# Tuning a nanobody against an ABM domain, mutant by mutant

The surface covered by this nanobody was a largely nonpolar patch, formed mainly by the end of a helix and the loop after it. It belonged to an ABM domain-containing protein from an Actinomycetes bacterium. All structures and binding changes described here were computed predictions, not experimental observations.

Target sequence: MILIAGSFPVDGTKREAIIEATSAVRVATLAEDGCFEYRFSFACDDDNTVLIFEEWRDQEALTAHFSTPHLAAFQGQMVQFLVGAPSIDRYEASSKGTLR

Starting nanobody: QVQLQESGGGSVQAGGSLRLSCVASGSISGILSVDWYRQAPGKQRELVAGIFASGKTDYGDFVKGRFTISRDNAKNTVYLQMDSLKPEDTAVYYCAASSLFRITGDPDYWGHGTQVTVSS

Here is the predicted structure of the unmutated complex.
């Protein structure tokens, strides 16, 4: 299973537009084969930081995601809200379970 | 899939001005930023100025106040206005662009460069 975690430095004054764009790409991405989670959040302590967390079945599913038209549309929208380069990391998880 | 073409380089006396242009073409809708870099002989390439799709600008410490980056969206062109030029500004100037998907610290696309020579 592949996890994606990262941050986007944004202009927080554009909060409503950011929510609209991220909600649209989330709805479309959750319909993709092998997408288990795809969520944007604002950081609790920083109005100018958007966090992303994603769960993918495998690299094949993640690679297919990069070719989707909804991701391309999201890119054209999101670049207008960014005030710096995103920081996004990929993790390979051996297992997933409840904390307890 | 993104092509960058610089123009406007040349020779100028110290205290003079030049305006560099970078025209972008191809699949440019996902470009996060366009930057100007420079490299003098025997030196490392260094950031001069950058402009984000949002309009936010950033400058290298050495050029504060002397250079201005701007963009004309209708022409897909980024400009670097260079005023109060000094001999130490002599370098090859490169236009570079970064996309949202490329997560490295380095730009994804590079122009061929334009020479700027400042004589004393």
């Amino acid at each position: 299973m592949i996890l994606i975690a990262g941050s986007f430095p944004v202009d927080g004054t554009k909060r409503e537009a950011i929510i609209e764009a991220t909600s649209a790409v989330r709805v479309a991405t959750l319909a993709e084969d092998g997408c288990f989670e795809y969520r944007f959040s604002f950081a609790c302590d920083d109005d100018n930081t958007v966090l992303i967390f994603e769960e993918w079945r495998d690299q094949e599913a993640l690679t297919a995601h990069f070719s989707t038209p909804h991701l391309a549309a999201f890119q054209g929208q999101m670049v207008q809200f960014l005030v710096g380069a995103p920081s996004i990391d990929r993790y390979e998880a051996s297992s997933k379970g409840t904390l307890r | 899939q993104v092509q960058l073409q610089e123009s406007g380089g040349g020779s100028v006396q110290a205290g003079g001005s030049l305006r560099l242009s970078c025209v972008a073409s191809g699949s440019i809708s996902g470009i996060l930023s366009v930057d100007w870099y420079r490299q003098a002989p025997g030196k490392q390439r260094e950031l001069v100025a950058g402009i984000f799709a949002s309009g936010k600008t950033d400058y290298g410490d050495f050029v504060k106040g002397r250079f201005t980056i701007s963009r004309d969206n209708a022409k897909n062109t980024v400009y670097l206005q260079m005023d109060s030029l000094k001999p130490e500004d002599t370098a090859v100037y490169y236009c570079a662009a970064s996309s949202l998907f490329r997560i490295t610290g380095d730009p994804d696309y590079w122009g061929h460069g334009t020479q700027v020579t400042v004589s004393s």

Residues are numbered sequentially along each chain, not by an antibody scheme. At the start, all three binding loops (CDRs) met the target: CDR1 through L32, CDR2 through F52, A53, S54 and K56, and CDR3 through L100 and F101. Each mutant was built on the best design so far, called the baseline, and compared with it.

## 1. F52Y/F101P

With F52Y/F101P in place, the binder was predicted to underperform the baseline. F52 had rested on the target's V83 and G84, and F101 on its L71 and Q75. The mutant could not be placed reliably, so its contacts were unknown. Tyrosine only adds a hydroxyl, whereas proline removes an aromatic ring and constrains the backbone, making F101P the likelier cause. Neither substitution was kept.

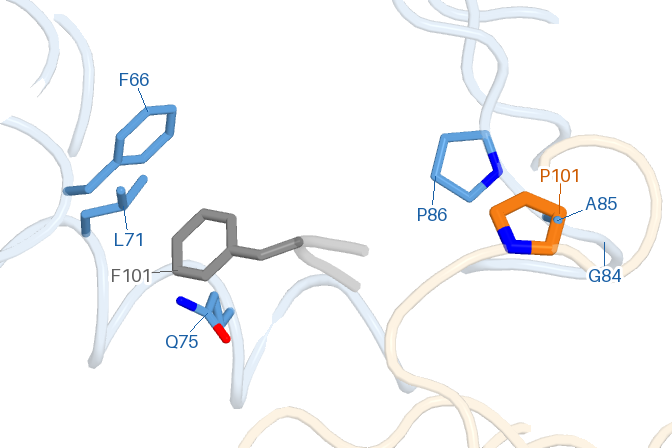
F101P laid onto the baseline's pose, with the old side chain gray, the new one orange and target residues, including L71, Q75 and P86, blue. Here and below, any dashes link polar atoms that lie close in one sampled model; only those that persist from model to model count as bonds in the text.

## 2. S29G/S54R/L100Y

The prediction for S29G/S54R/L100Y was that it made the nanobody bind worse. L100 had nestled among the target's F8, Q75, M78, V79, L82 and P86. S54 had hydrogen-bonded to the backbone of target L82, while S29 only grazed the helix. No dependable pose emerged, and the baseline stood. Tyrosine may have been too large and polar for the leucine's greasy niche, though its effect was not isolated.

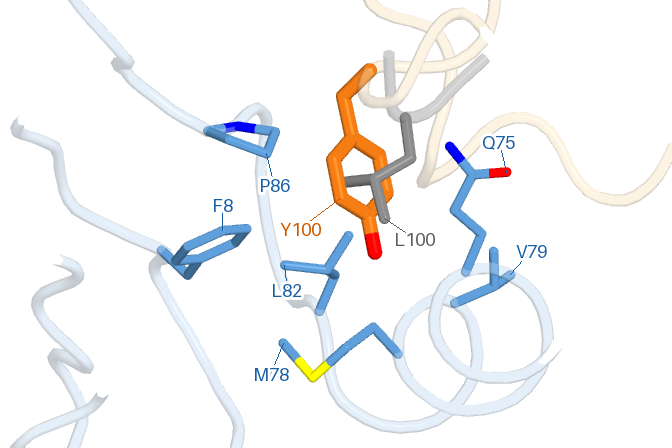
L100Y among target residues F8, Q75, M78, V79, L82 and P86.

## 3. L32S/F52T

The L32S/F52T mutant was compared with the baseline, and its predicted binding was judged worse. L32 had lain against the target's V79, L82 and P86, and F52 against its V83 and G84. Two small polar side chains would probably cover this nonpolar stretch poorly, although the mutant's placement was too uncertain to show it. It was discarded.

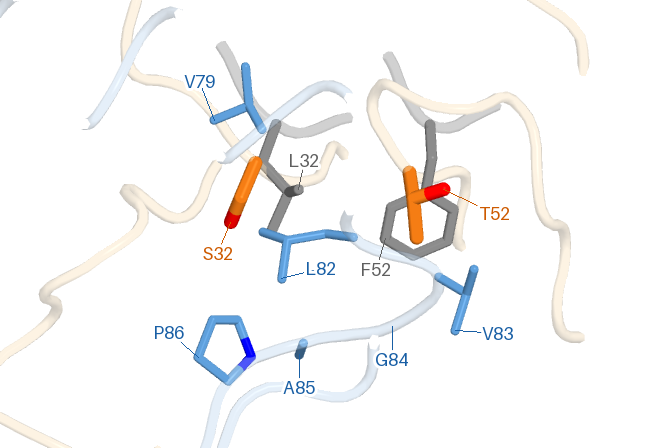
L32S/F52T beside target residues V79, L82, V83, G84 and P86.

## 4. F101L/I103L

Modeled next was F101L/I103L, which appeared to impair binding. I103 had only brushed target P86, so losing the F101 ring from target L71 and Q75 seemed the larger change. Leucine remains hydrophobic but offers less reach and no flat face. There was no trustworthy complex to confirm that reading, and the baseline was retained.

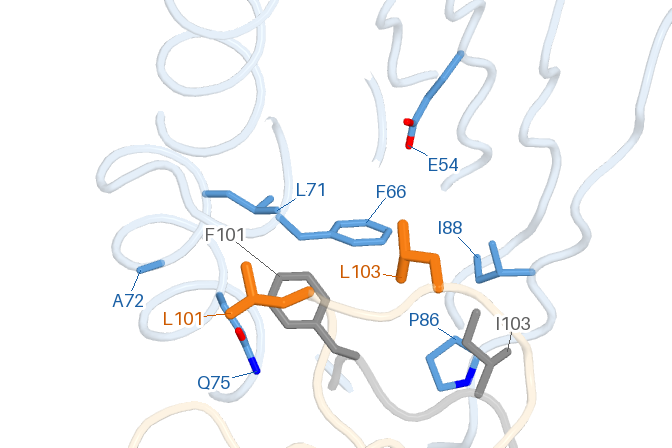
F101L/I103L with target residues including L71, Q75, P86 and I88.

## 5. G30T/F101Y

Carrying G30T/F101Y, the binder was expected to interact more weakly than the baseline. G30 had skimmed the target's Q75 and V79, while the new side chains could not be located with confidence. Threonine may have restricted CDR1, or the tyrosine hydroxyl may have lacked a partner near target L71. The pair was dropped.

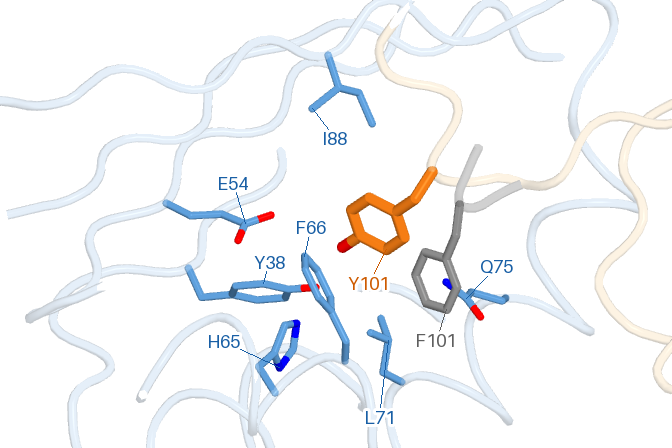
F101Y with target residues including F66, L71, Q75 and I88.

## 6. F101W

When F101W was assessed, the binder fell short of the baseline in the prediction. This lone substitution showed that position 101 was sensitive in its own right. Tryptophan's larger double ring perhaps fitted poorly where phenylalanine had met target L71 and Q75, but no clear binding arrangement was found. Phenylalanine stayed.

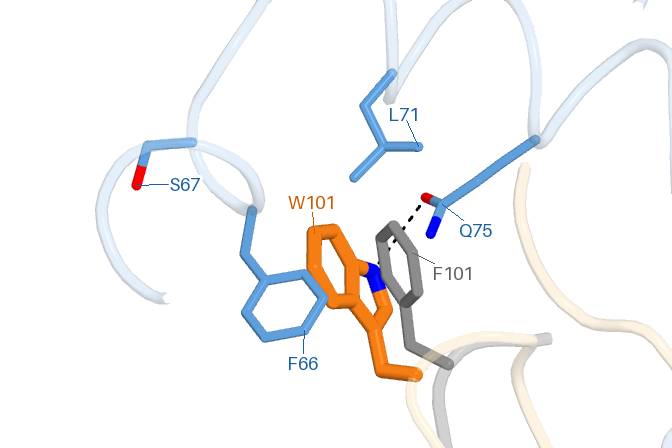
F101W near target residues F66, S67, L71 and Q75.

## 7. S29N/L100R

With S29N/L100R in place, the modeled binder did worse than the baseline. S29 had been marginal, whereas L100 had sat among nonpolar target residues such as F8, M78 and V79. Burying a charge there would be costly, so arginine was the more plausible cause. The mutant had no settled pose and was set aside.

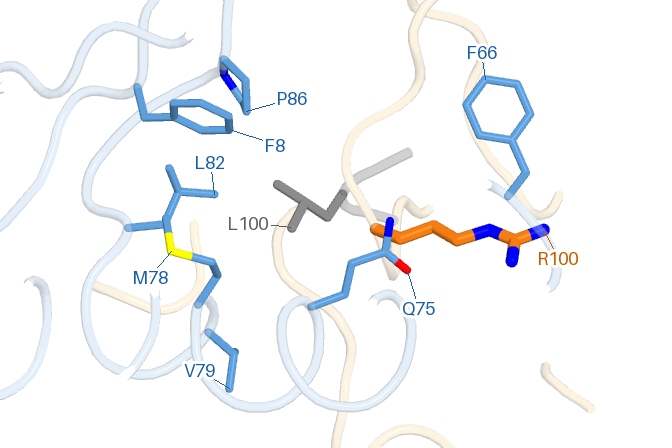
L100R among target residues including F8, M78, V79 and L82.

## 8. A53V/S54N

According to the calculation, A53V/S54N made the nanobody bind less well. A53 had pressed against target V79, next to the hydrogen bond from S54 to target L82. Both replacements were bulkier and may have crowded the close approach of CDR2, though their contacts remained unresolved. The baseline was unchanged.

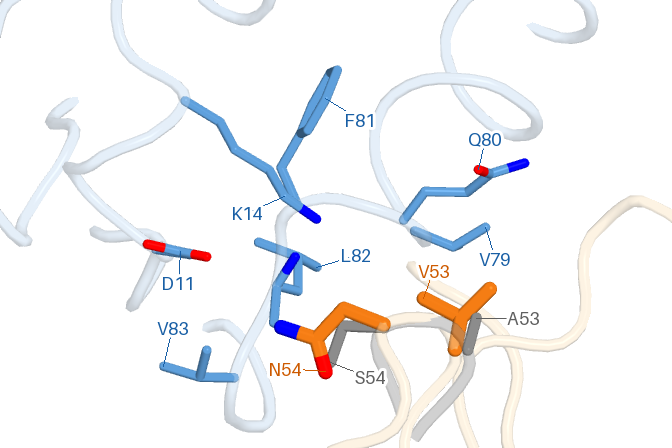
A53V/S54N laid onto the baseline's pose, with target residues including K14, V79, Q80 and L82.

## 9. F52Q/A53Y/K56F

The F52Q/A53Y/K56F mutant was weighed against the baseline, and its computed binding came out worse. It removed the ring lying on target V83 and G84, put a large ring where alanine had met target V79, and replaced a lysine that both touched target V83 and hydrogen-bonded to its backbone. Any of these could have hurt. No reliable pose distinguished them, and none was adopted.

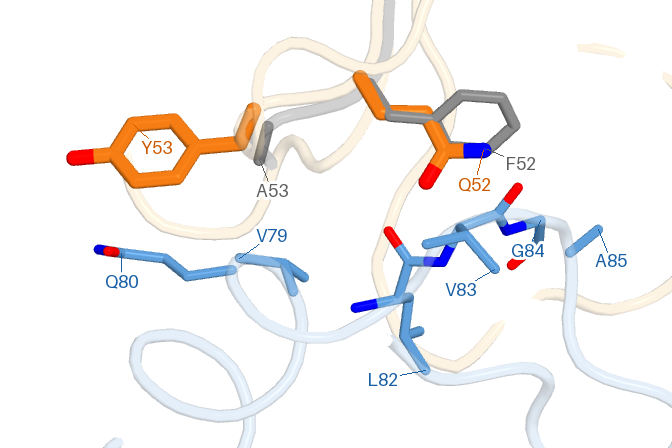
F52Q/A53Y laid onto the baseline's pose, with target residues including V79, Q80, V83 and G84.

## 10. S29G/F101I

In the model, S29G/F101I appeared to weaken binding. S29 had made only glancing contact with target G76 and V79. Branched isoleucine was probably a poor stand-in for the flat ring against target L71 and Q75, although glycine could also have loosened CDR1. The mutant's position stayed uncertain, and it was not kept.

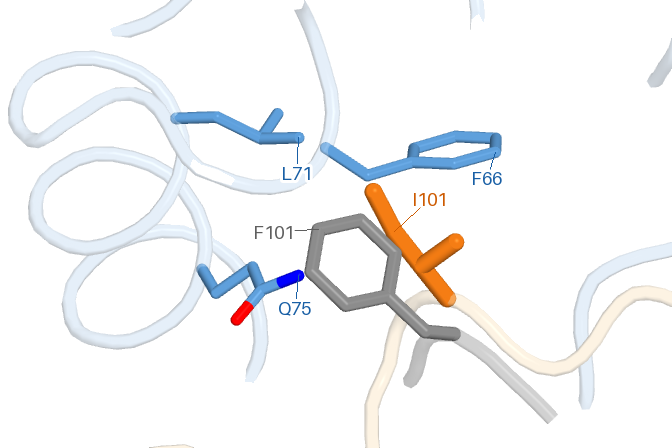
F101I near target residues F66, L71 and Q75.

## 11. K56D/F101Q

Carrying K56D/F101Q, the binder formed a weaker predicted interaction than the baseline. Aspartate is shorter than lysine, and its side chain cannot donate a hydrogen bond to the backbone of target V83. Glutamine put a polar amide in place of the ring beside target L71. Either loss was plausible, but no convincing complex was obtained. The starting design remained the baseline.

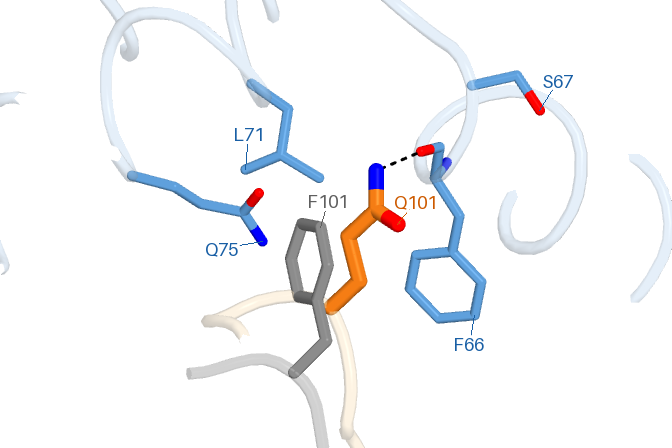
F101Q near target residues F66, S67, L71 and Q75.

## 12. S33R/F52Y

On assessment, S33R/F52Y was predicted to outperform the baseline. Position 33 had no stable contact with the target as either serine or arginine. Y52 lay against target G84, where phenylalanine had covered both V83 and G84. An aromatic ring thus remained over the exposed glycine backbone, but the contacts did not explain the gain. Both substitutions entered the baseline.

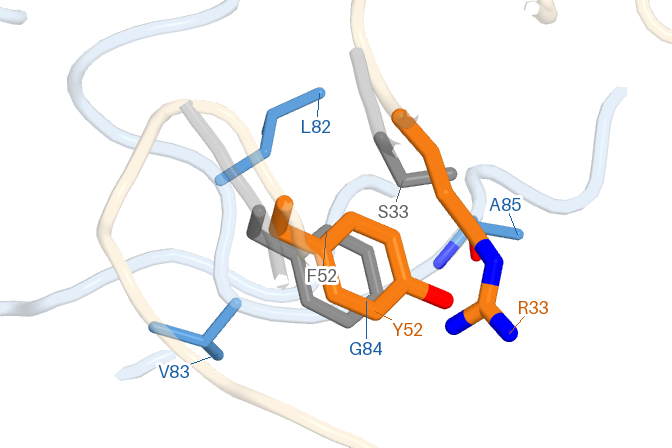
S33R/F52Y beside target residues L82, V83, G84 and A85.

## 13. G30L/A53G

With G30L/A53G in place, the binder surpassed the baseline in the prediction. G30 had merely grazed target V79, whereas L30 packed against target Q75. G53 gave up alanine's packing on target V79 and only brushed V79 and Q80.

The neighbors shifted too. S54 gained a hydrogen bond from its backbone to target K14 and a contact with target F81. L32 exchanged target V79 for A85, and F101 lost the contacts with target F8 and I88 that it had in the preceding baseline. Leucine may have added useful surface while glycine let CDR2 settle closer. Their effects could not be separated, and both were carried forward.

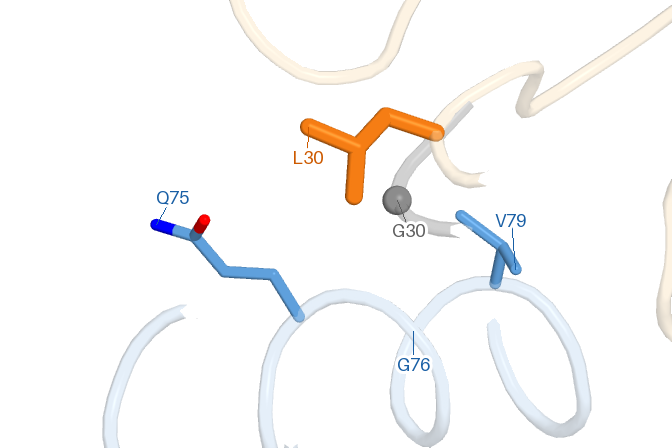
G30L beside target residues Q75, G76 and V79.

## 14. L32I/G53D

The computed verdict on L32I/G53D was that it made the nanobody bind far worse. L32 had rested on target L82 and A85, with G53 close to target V79 and Q80. Aspartate probably brought unwelcome bulk and charge to that tight spot, in keeping with the losses of mutants carrying valine or tyrosine there. Isoleucine's different branching may also have mattered. The mutant gave no credible pose and was rejected.

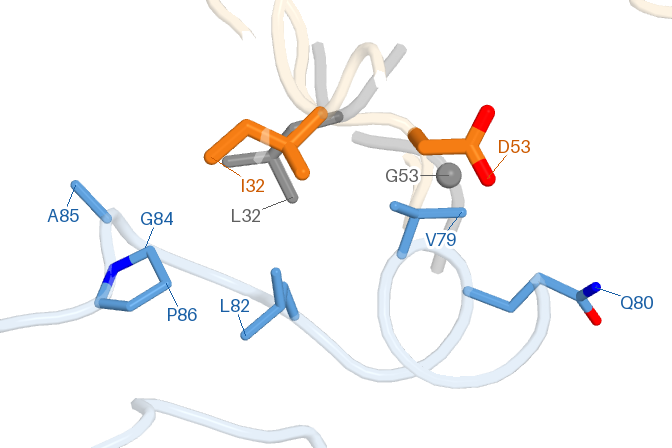
L32I/G53D with target residues including V79, Q80, L82 and A85.

## 15. T57K/R102G/I103K

The T57K/R102G/I103K mutant was set against the baseline, and its predicted binding was judged better. None of these positions touched the target consistently before or after, so contacts offered no explanation. Glycine might have eased the conformation of CDR3, and lysine suits solvent better than isoleucine does, but these were conjectures. All three substitutions joined the baseline.

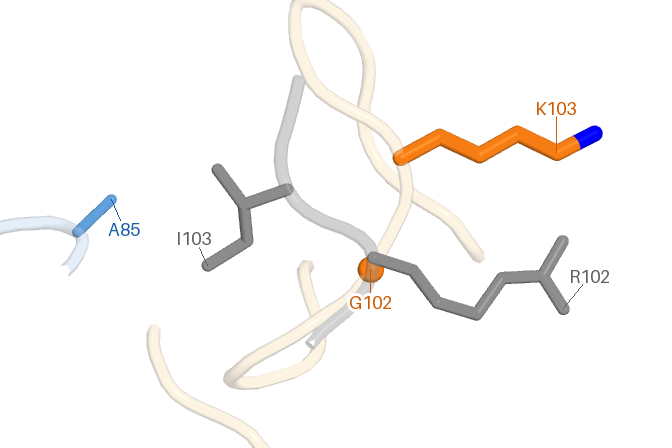
R102G/I103K with target residue A85.

## 16. G105P

The substitution modeled here was G105P, and it appeared to leave binding essentially unaffected. Neither residue made lasting contact with the target. Proline restricts the backbone far more than glycine, so this part of CDR3 seemed to tolerate stiffening without profiting from it. The baseline kept G105.

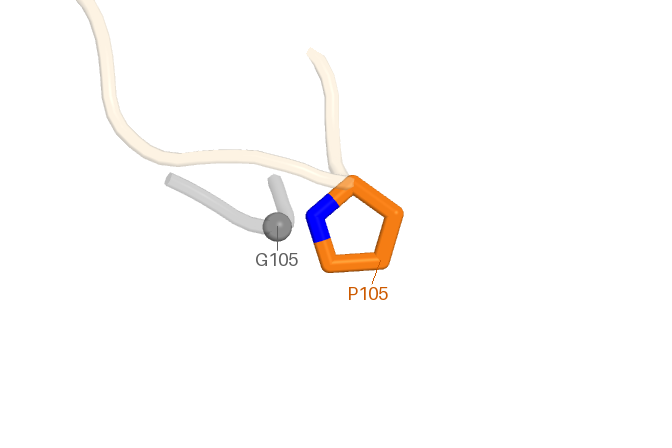
G105P, with no target residue near enough to be drawn.

## 17. S99R

Carrying S99R, the binder formed an interaction predicted to be stronger than the baseline's. Neither serine nor arginine engaged the target steadily, but nearby F101 gained packing against target P86 and I88. The substitution may therefore have acted indirectly, favoring a CDR3 shape that brought the ring onto these nonpolar side chains. This mutant became the baseline.

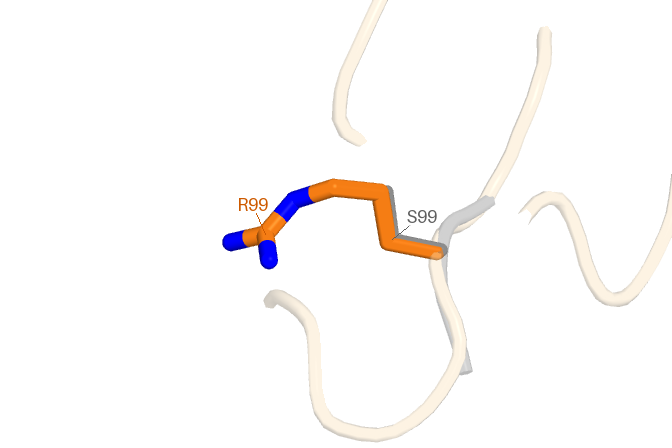
S99R, with no target residue close enough to appear.

## 18. S54G

Once S54G was assessed, the binder was expected to perform much like the baseline. S54 had touched target F81 and formed hydrogen bonds with target K14, V79 and L82, the first two through its own backbone. G54 instead made a backbone-to-backbone hydrogen bond with target L82, while L32 gained contact with target G84. This rearrangement may have offset the lost contacts. Serine was retained.

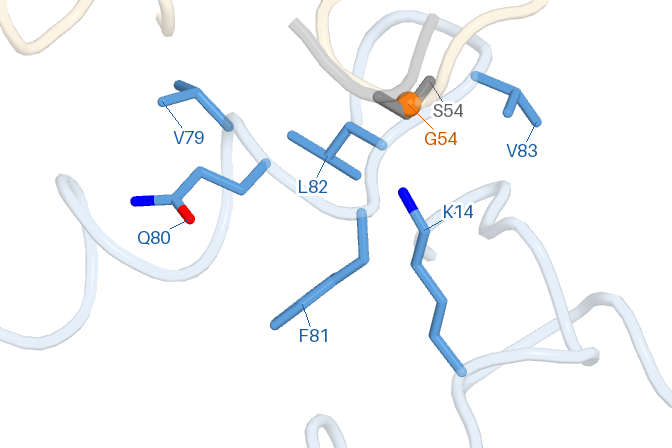
S54G with target residues including K14, V79, F81 and L82.

## The resulting design and what the target favored

The best design was mutant 17, which carried G30L/S33R/F52Y/A53G/T57K/S99R/R102G/I103K. It was predicted to bind far better than the starting nanobody, and its interface was modeled with confidence.

Final nanobody: QVQLQESGGGSVQAGGSLRLSCVASGSISLILRVDWYRQAPGKQRELVAGIYGSGKKDYGDFVKGRFTISRDNAKNTVYLQMDSLKPEDTAVYYCAASRLFGKTGDPDYWGHGTQVTVSS

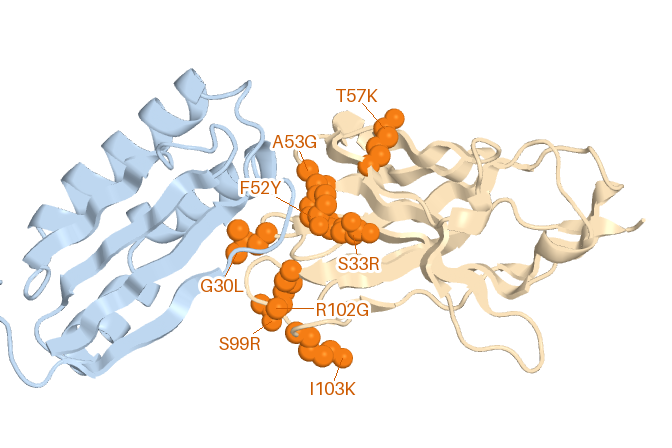
The whole final complex, with the target pale blue, the binder pale orange and side chains that differ from the start as orange spheres.

The predictions favored nonpolar coverage of the target's helix, loop and adjoining strand. The binder's L100 lay against target Q75, M78, V79 and P86, and F101 against target P86 and I88. Leucines at binder positions 30 and 32 added packing, the first on target Q75 and the second on target L82 and A85.

In CDR2, they favored an aromatic ring at 52 over target V83 and G84, a minimal residue at 53, and lysine's long side chain at 56 against target V83. Position 54 suited serine or glycine, either of which could hydrogen-bond to the target's backbone. Positions without direct contact mattered too: arginine at 99 helped on its own, while the substitutions at 33, 57, 102 and 103 were supported only in combination.

The predictions argued against replacing F101, since every mutant that did so lost ground, although only tryptophan was tested alone. They also disfavored mutants with tyrosine or arginine at 100, bulk or charge at 53 and 54, nonaromatic polar residues at 52, or replacements for L32 or K56. Those warnings came from combined substitutions, so they were less certain for any single position.